Client: The target is a BRO-N domain-containing protein from Acetobacter: MGFGPKELHRQNGEPWWVLADVCKVLEIGNAPMAAKGLDEDERGAISITDTIGRLQHMTAINERGLYSLVLTSRKPSAR

The starting nanobody, numbered sequentially along its chain, is: QVQLQESGGGLVQPGGSLRLSCAASGSRDSKDFRGWYRQAPGKQREPVAISFGDGATFYAEPVKGRFTISRDNAQNKVYLQMNSLKPEDTAVYYCWLLNYLGMLASWGQGTQVTVSS

Folding the sequences together gives this model.
């Protein structure tokens, strides 16, 4: 299994993932823009230990956020 | 450990069709995201089509209406039907699986698709 920033985190039994890691895995280049498209109940913050042992505070998304991120990852306005 | 094996690539004329197939082993979670990325020479790898565990799908804009992803959970396979192929679809196509809970991507070795007259 993988370790570090990509670890699954649970809050009240619900899975949460670090947004930056999800974007990297999905190869989404604009994580800040993708995060703005998520509802407040789809995102939050978590504290994780990175691969060199440092505590990091990261934006996280839940299951609904993961689906929303993938479905809305493409851009833009064309007519 | 997840292993992915692609098949179905090849050389095809513009306007033609190909169907890619990918068999997975080592993961049986129906919630895993599965799909296809591609990488053309000199470009970054990009997503093409993704099947979510609940039946929802994603398609990159350049392939919408021409490519169809389908998934067979019973056989642990995912397919990409590619119709109306264009020279710009020429790329190595990689089968991809995202372990839903572990946030781990697994990649196949890739299959070459070449669209050329």
């Amino acid at each position: 299994m993988g370790f570090g920033p990509k670890e699954l985190h649970r809050q009240n039994g619900e899975p949460w993932w670090v947004l930056a890691d999800v974007c990297k895995v999905l190869e989404i280049g604009n994580a800040p823009m993708a995060a703005k498209g998520l509802d407040e109940d789809e995102r939050g913050a978590i504290s994780i230990t990175d691969t060199i042992g440092r505590l990091q505070h990261m934006t996280a998304i839940n299951e609904r956020g993961l689906y929303s991120l993938v479905l809305t990852s493409r851009k833009p306005s064309a007519r | 450990q997840v292993q992915l094996q692609e098949s179905g690539g090849g050389l095809v004329q513009p306007g033609g069709s190909l169907r890619l197939s990918c068999a997975a082993s080592g993961s049986r979670d129906s919630k895993d995201f599965r799909g296809w990325y591609r990488q053309a020479p000199g470009k970054q790898r990009e997503p093409v089509a993704i099947s979510f565990g609940d039946g929802a799908t994603f398609y990159a804009e350049p392939v919408k209406g021409r490519f169809t992803i389908s998934r067979d959970n019973a056989q642990n396979k995912v397919y990409l039907q590619m119709n109306s192929l264009k020279p710009e679809d020429t790329a190595v196509y990689y089968c991809w699986l995202l372990n839903y809970l572990g946030m781990l991507a697994s990649w196949g070795q890739g299959t070459q698709v070449t669209v050329s007259s």

Consultant: All structures and binding effects here are computed predictions, not measurements.

Client: How do the binder substitutions I50L, F58L, Y59F and L98S compare with the starting template?

Consultant: They probably underperform it. Three conservative changes fall in CDR2, while CDR3 trades a leucine for a small polar serine. Neither design settles into a reliable position on the target, so contacts cannot explain the decline.

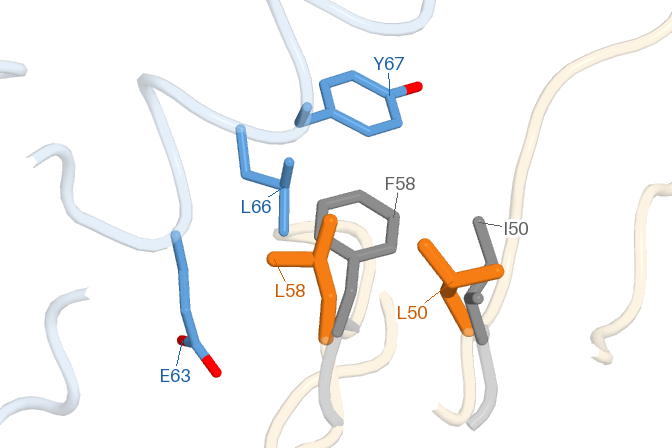
F58L and I50L near target E63, L66 and Y67, with the old binder overlaid on the new pose, old side chains gray, new ones orange and target residues blue. The close-ups each come from a single predicted structure, whose polar contacts are dashed; the text counts only contacts that most of the models share.

Client: G53K, T57K and L104F would impair recognition. True?

Consultant: True, recognition is predicted to suffer. CDR2 gains two positive charges and CDR3 an aromatic ring, but the binding mode remains uncertain.

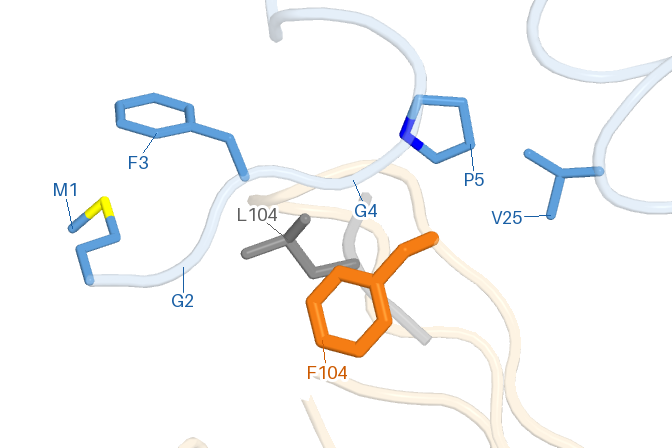
L104F with target M1, F3 and V25.

Client: Do D54E, T57L, Y59F and M103F improve, impair or maintain binding?

Consultant: They likely impair it. CDR2 gets a longer acid and more hydrophobic surface, and flexible M103 in CDR3 becomes a rigid ring. No dependable interface emerges.

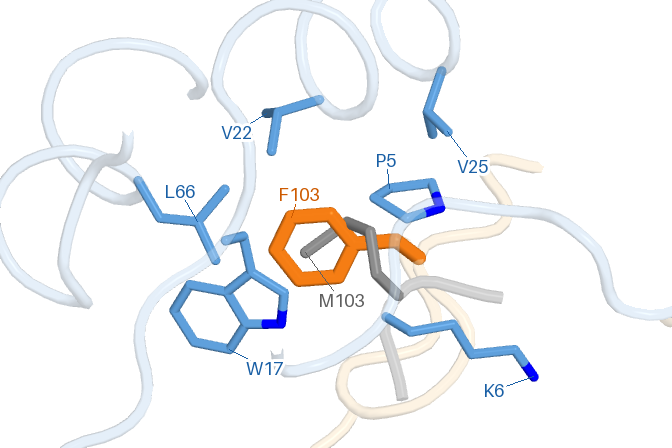
M103F with target W17, V22 and V25.

Client: Evaluate F33I, G53D, F58Y and M103D against the template.

Consultant: They probably fall short. The CDR1 ring at 33 becomes a branched side chain, F58 gains a hydroxyl, and CDR2 and CDR3 each acquire an acid. The placement is too uncertain to assign blame.

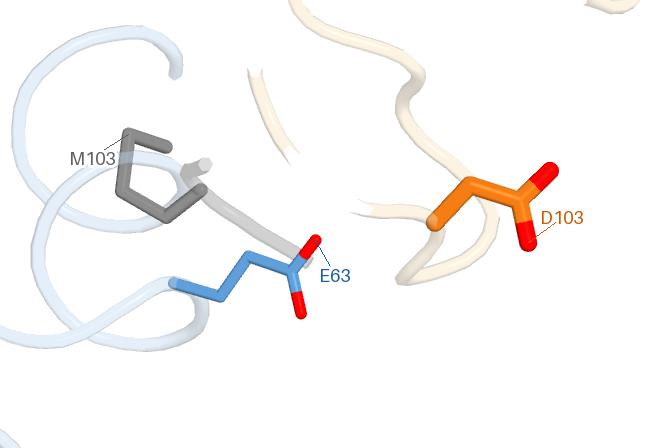
M103D with target E63, the old binder overlaid on the new pose.

Client: Would F52L, F58N, M103E and L104F impair recognition?

Consultant: Yes, according to the prediction. CDR2 loses two aromatic rings, while CDR3 gains one beside a new negative charge. Again there are no trustworthy contacts to compare.

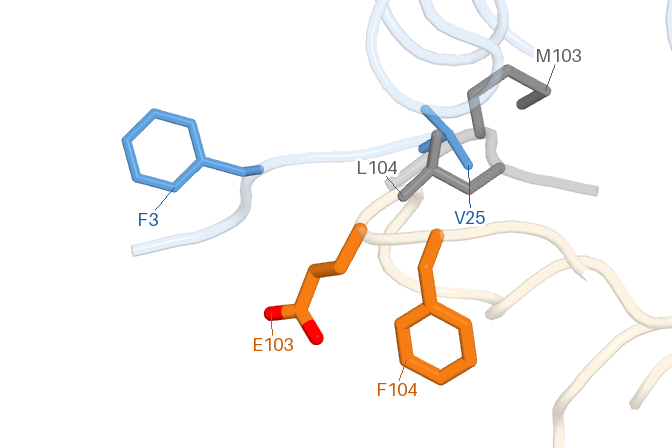
M103E and L104F with target F3 and V25, the old binder overlaid on the new pose.

Client: Estimate the effect of Y59F, Y100W and L104N.

Consultant: They likely impair binding. CDR2 loses a hydroxyl, and CDR3 takes a larger ring at 100 and a polar amide at 104, without finding a definite site.

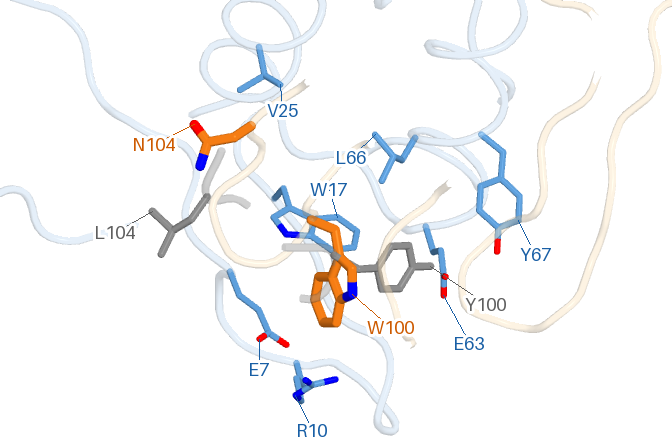
Y100W and L104N with target W17, V25 and L66.

Client: How do Y100P, L101A and L104V compare?

Consultant: They probably underperform the template. All three shrink CDR3 side chains, and proline also restricts the backbone. The docking stays unresolved, leaving the cause open.

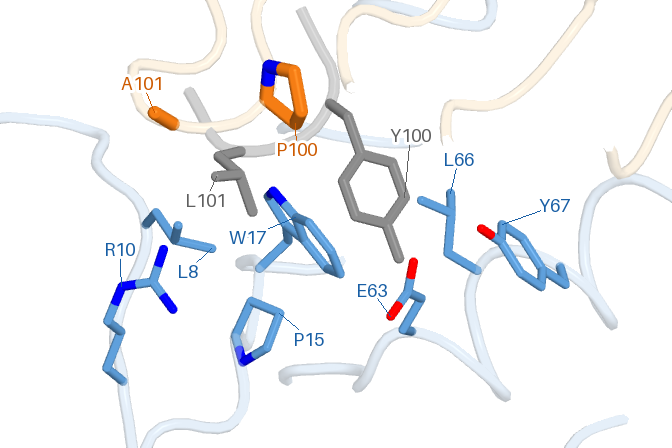
Y100P and L101A with target L8, W17 and L66.

Client: F33Y, F58A and Y100P would impair recognition. True?

Consultant: True, as modelled. CDR1 gains a hydroxyl while CDR2 and CDR3 each lose a ring, with no clear interface before or after. The starting sequence remains the template.

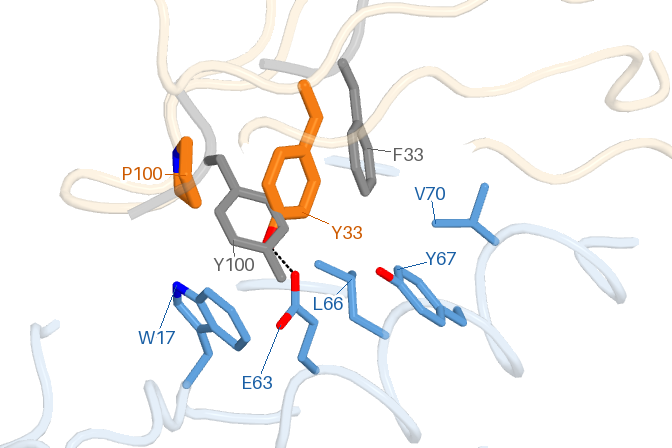
Y100P and F33Y with target W17, L66 and Y67.

Client: What do F33I, Y100L, G102R and M103L do to binding?

Consultant: They likely improve it, and a defined pose appears. In CDR1, I33 rests against target Y67. In CDR3, L100 lies against target W17 and L66 and forms a backbone hydrogen bond to W17. L103 nestles among target K6, W17, D21, V22 and V25, while R102 only grazes K6 and E7.

The leucines plausibly suit this largely hydrophobic surface, though no substitution can be credited alone. F33I also appeared in an unsuccessful set, so its company matters. All four enter the template.

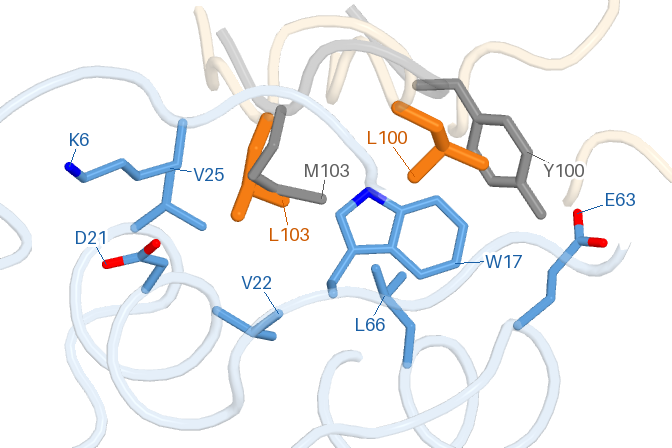
M103L and Y100L with target W17, V22, V25 and L66.

Client: Evaluate I33M, F52L, W96L and L104Y.

Consultant: They probably underperform the new template, and the pose becomes uncertain. Besides I33 on target Y67, the template has F52 against target Y67, V70 and L71, and W96 against L26 and V70. L104 only brushes target V25. Replacing both broad rings with leucine may leave the target's helical surface poorly covered.

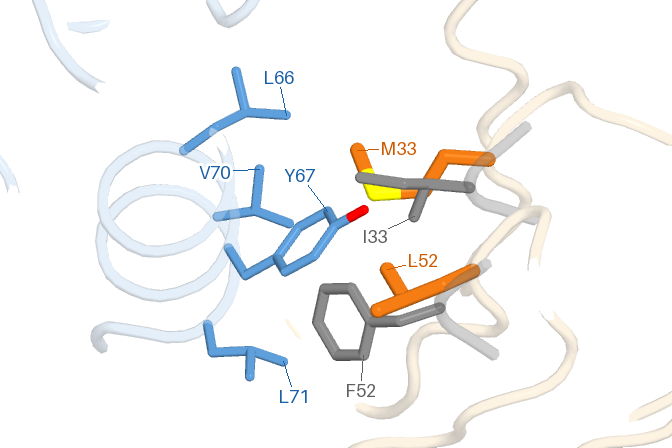
I33M and F52L with target Y67, V70 and L71.

Client: Would I33Y, D54G and L101R impair recognition?

Consultant: Yes, a large loss is predicted, with no settled placement. Binder I33 and D54 both lean on target Y67 in the template. Tyrosine may crowd that spot, while glycine removes a supporting side chain. Arginine also brings charge near target K6, E7 and L8, which L101 only skims.

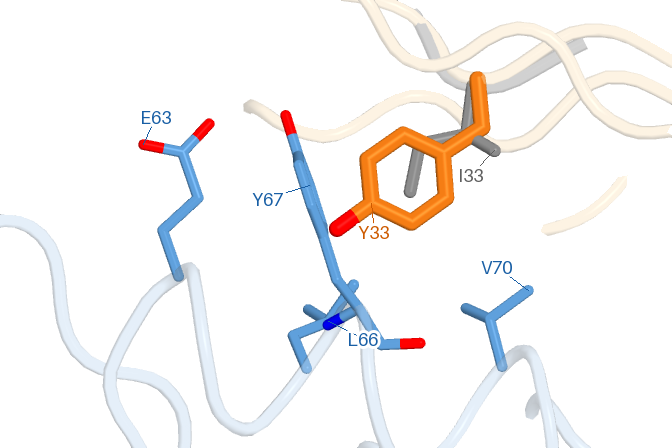
I33Y with target L66, Y67 and V70, overlaid on the earlier pose.

Client: Estimate the effect of G53P, F58L and L100E.

Consultant: They likely impair binding severely, and the interface loses definition. Burying glutamate where L100 meets target W17 and L66 would be costly. Proline could also distort CDR2 beside target Y67, and leucine may cover target L71 less well than F58 does.

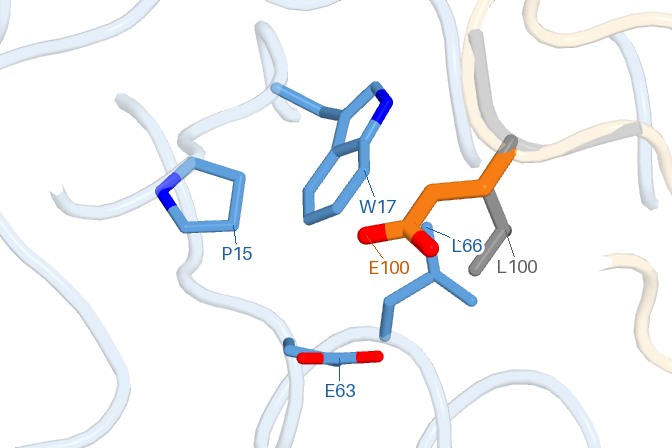
L100E with target W17 and L66, overlaid on the earlier pose.

Client: How do K31R, A56Q and L101S compare with the template?

Consultant: They probably outperform it by a wide margin. In CDR1, K31 has no lasting target contact, whereas R31 forms a salt bridge with target E7. In CDR2, Q56 just reaches target Y67, which A56 does not. In CDR3, the glancing contacts of L101 give way to backbone-to-backbone hydrogen bonds between S101 and target K6 and E7.

Those bonds do not use serine's hydroxyl, so its small size may simply let the two chains approach. The credit cannot be divided, and all three carry forward into the template.

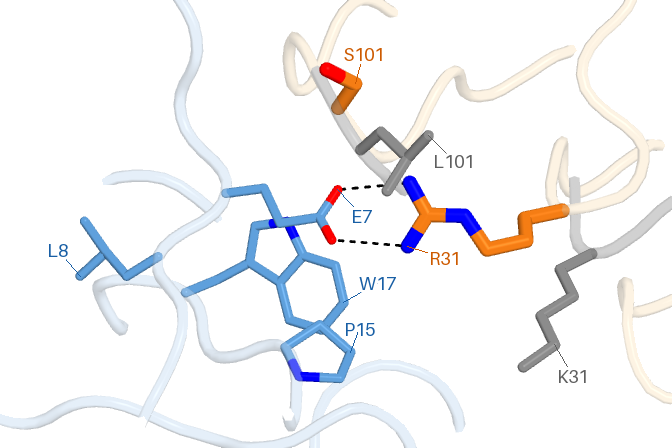
L101S and K31R with target E7, L8 and W17.

Client: G53F, F58L and S101T would impair recognition. True?

Consultant: True, the predicted loss is large and the docking becomes unreliable. Threonine keeps the hydroxyl, but its branch might disturb the backbone pairing with target K6 and E7. Meanwhile, CDR2 gains bulk beside target Y67 and loses the ring on L71, so the culprit is unclear.

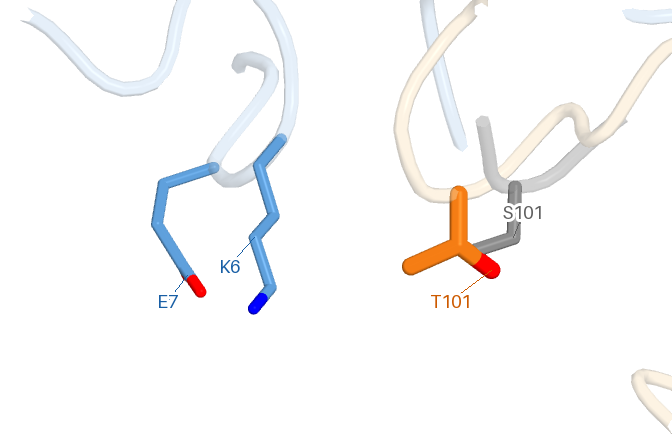
S101T with target K6 and E7.

Client: Do G53I, Q56L and R102L improve, impair or maintain binding?

Consultant: They likely impair it greatly. In this template, R102 lies against target F3, whereas L102 only brushes G4, P5 and K6. I53 and L56 make slight contact with target Y67, much like their predecessors, and I53 also grazes E63, but binder D54 loses its packing on Y67. The added hydrophobicity seems to buy little while two existing contacts disappear.

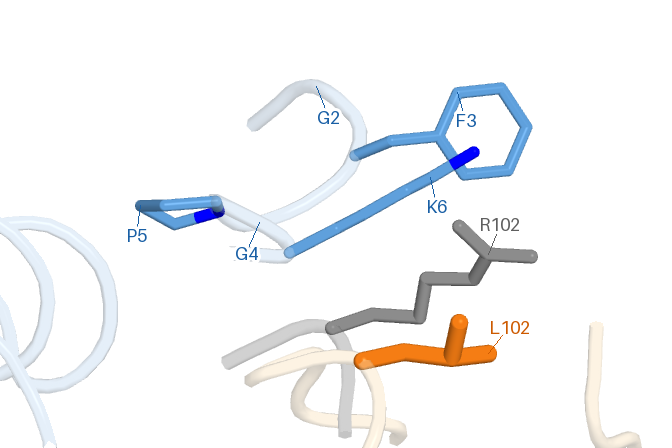
R102L with target F3, G4, P5 and K6.

Client: Evaluate I50V, F52I, S101L and R102G.

Consultant: They probably fall far below the template, with no convincing pose. I50 only skims target V70, but F52I removes the ring spanning Y67, V70 and L71. The other two restore starting residues, plausibly undoing the backbone pairing at 101 and the contact with target F3 at 102.

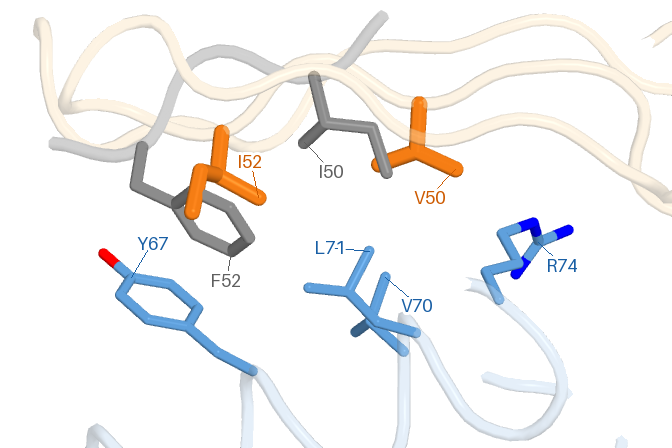
F52I and I50V with target Y67, V70 and L71.

Client: Would I33R, D54E and L104E impair recognition?

Consultant: Yes, sharply in the prediction, and no stable arrangement remains. Arginine puts a long, charged side chain where compact I33 meets target Y67, and glutamate lengthens D54 against the same ring. Either could spoil the fit. E104 adds charge where leucine lightly touches hydrophobic target M1 and V25.

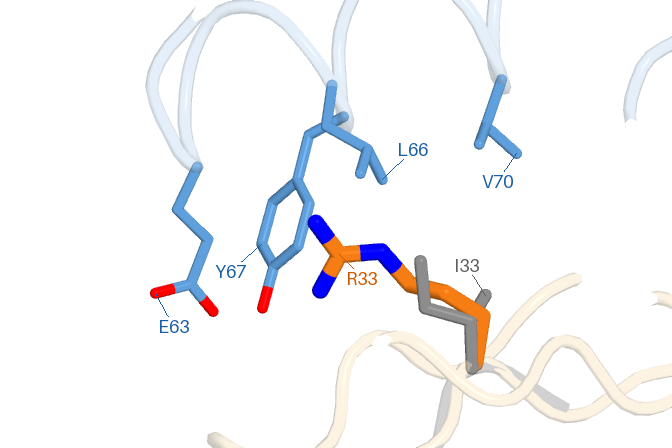
I33R with target L66, Y67 and V70, overlaid on the earlier pose.

Client: Estimate the effect of R31E, I50V and G53H.

Consultant: They likely impair binding greatly. Reversing the charge at 31 removes the salt bridge to target E7, and S101 loses its backbone bonds to K6 and E7.

New contacts do form. H53 hydrogen-bonds to target E63, and V50 settles against L71. In the binder's framework, Y37 bonds to the backbone of target V70 and Q44 meets K75. These apparently cannot compensate for releasing the target's N-terminal loop.

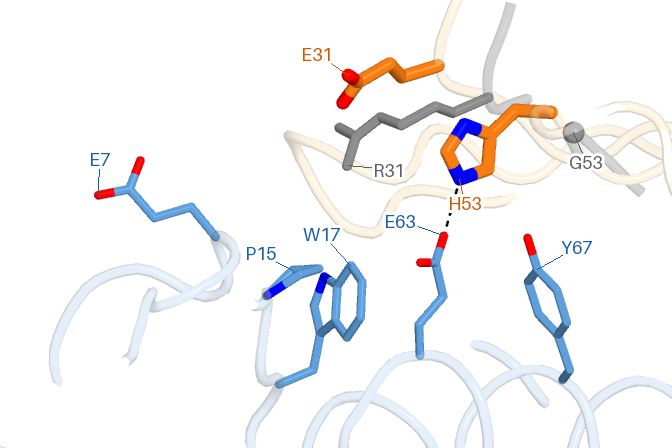
R31E and G53H with target E7, E63 and Y67.

Client: How do T57P, L100P, S101D and A105N compare?

Consultant: They probably underperform the template badly, and the pose shifts. P100 keeps a backbone hydrogen bond to target W17 but loses leucine's packing on W17 and L66. D101 merely grazes target K6 and L8 in place of the backbone pairing. Binder R31 leaves E7 and ends up near target R10, a like charge, while D54 slips off Y67.

N105 sits closer against target V25 than alanine does, and position 57 makes no lasting contact either way. The altered CDR3 plausibly displaces the other loops.

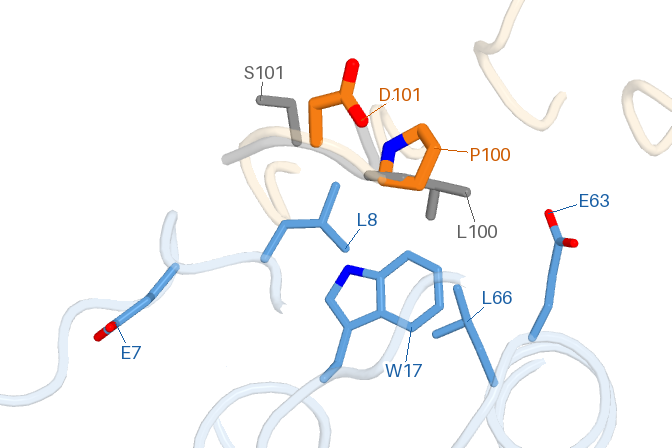
L100P and S101D with target E7, W17 and L66.

Client: Which design is best overall?

Consultant: The template from round 13, carrying K31R, F33I, A56Q, Y100L, L101S, G102R and M103L. It is predicted to bind far better than the start, with moderate confidence in its interface: QVQLQESGGGLVQPGGSLRLSCAASGSRDSRDIRGWYRQAPGKQREPVAISFGDGQTFYAEPVKGRFTISRDNAQNKVYLQMNSLKPEDTAVYYCWLLNLSRLLASWGQGTQVTVSS

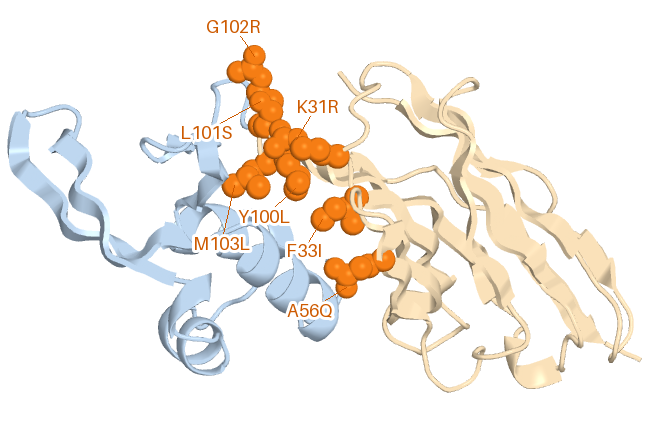
The final complex, target pale blue and binder pale orange, with side chains that differ from the start as orange spheres.

Client: What does this target want from a binder?

Consultant: The predictions favor hydrophobic cover over two neighboring patches. Around target W17, V22, V25 and L66, that means leucines at binder positions 98, 100 and 103. Across target L26, Y67, V70 and L71, it means aromatic F52, F58 and W96, with compact I33 and D54 against Y67.

At the target's N-terminal loop, they favor R31 pairing with E7, a small serine at 101 allowing backbone bonds to K6 and E7, and R102 against F3. Framework R45 adds a contact with target A78.

Since the substitutions come in groups, individual preferences remain inferences. The predictions argue against charge at 33, 100 or 103, an acid at 31, proline at 100, larger residues at 53 or 101, and shrinking the aromatic side chains. Extra contacts elsewhere appear to be a poor trade for the hold on K6 and E7.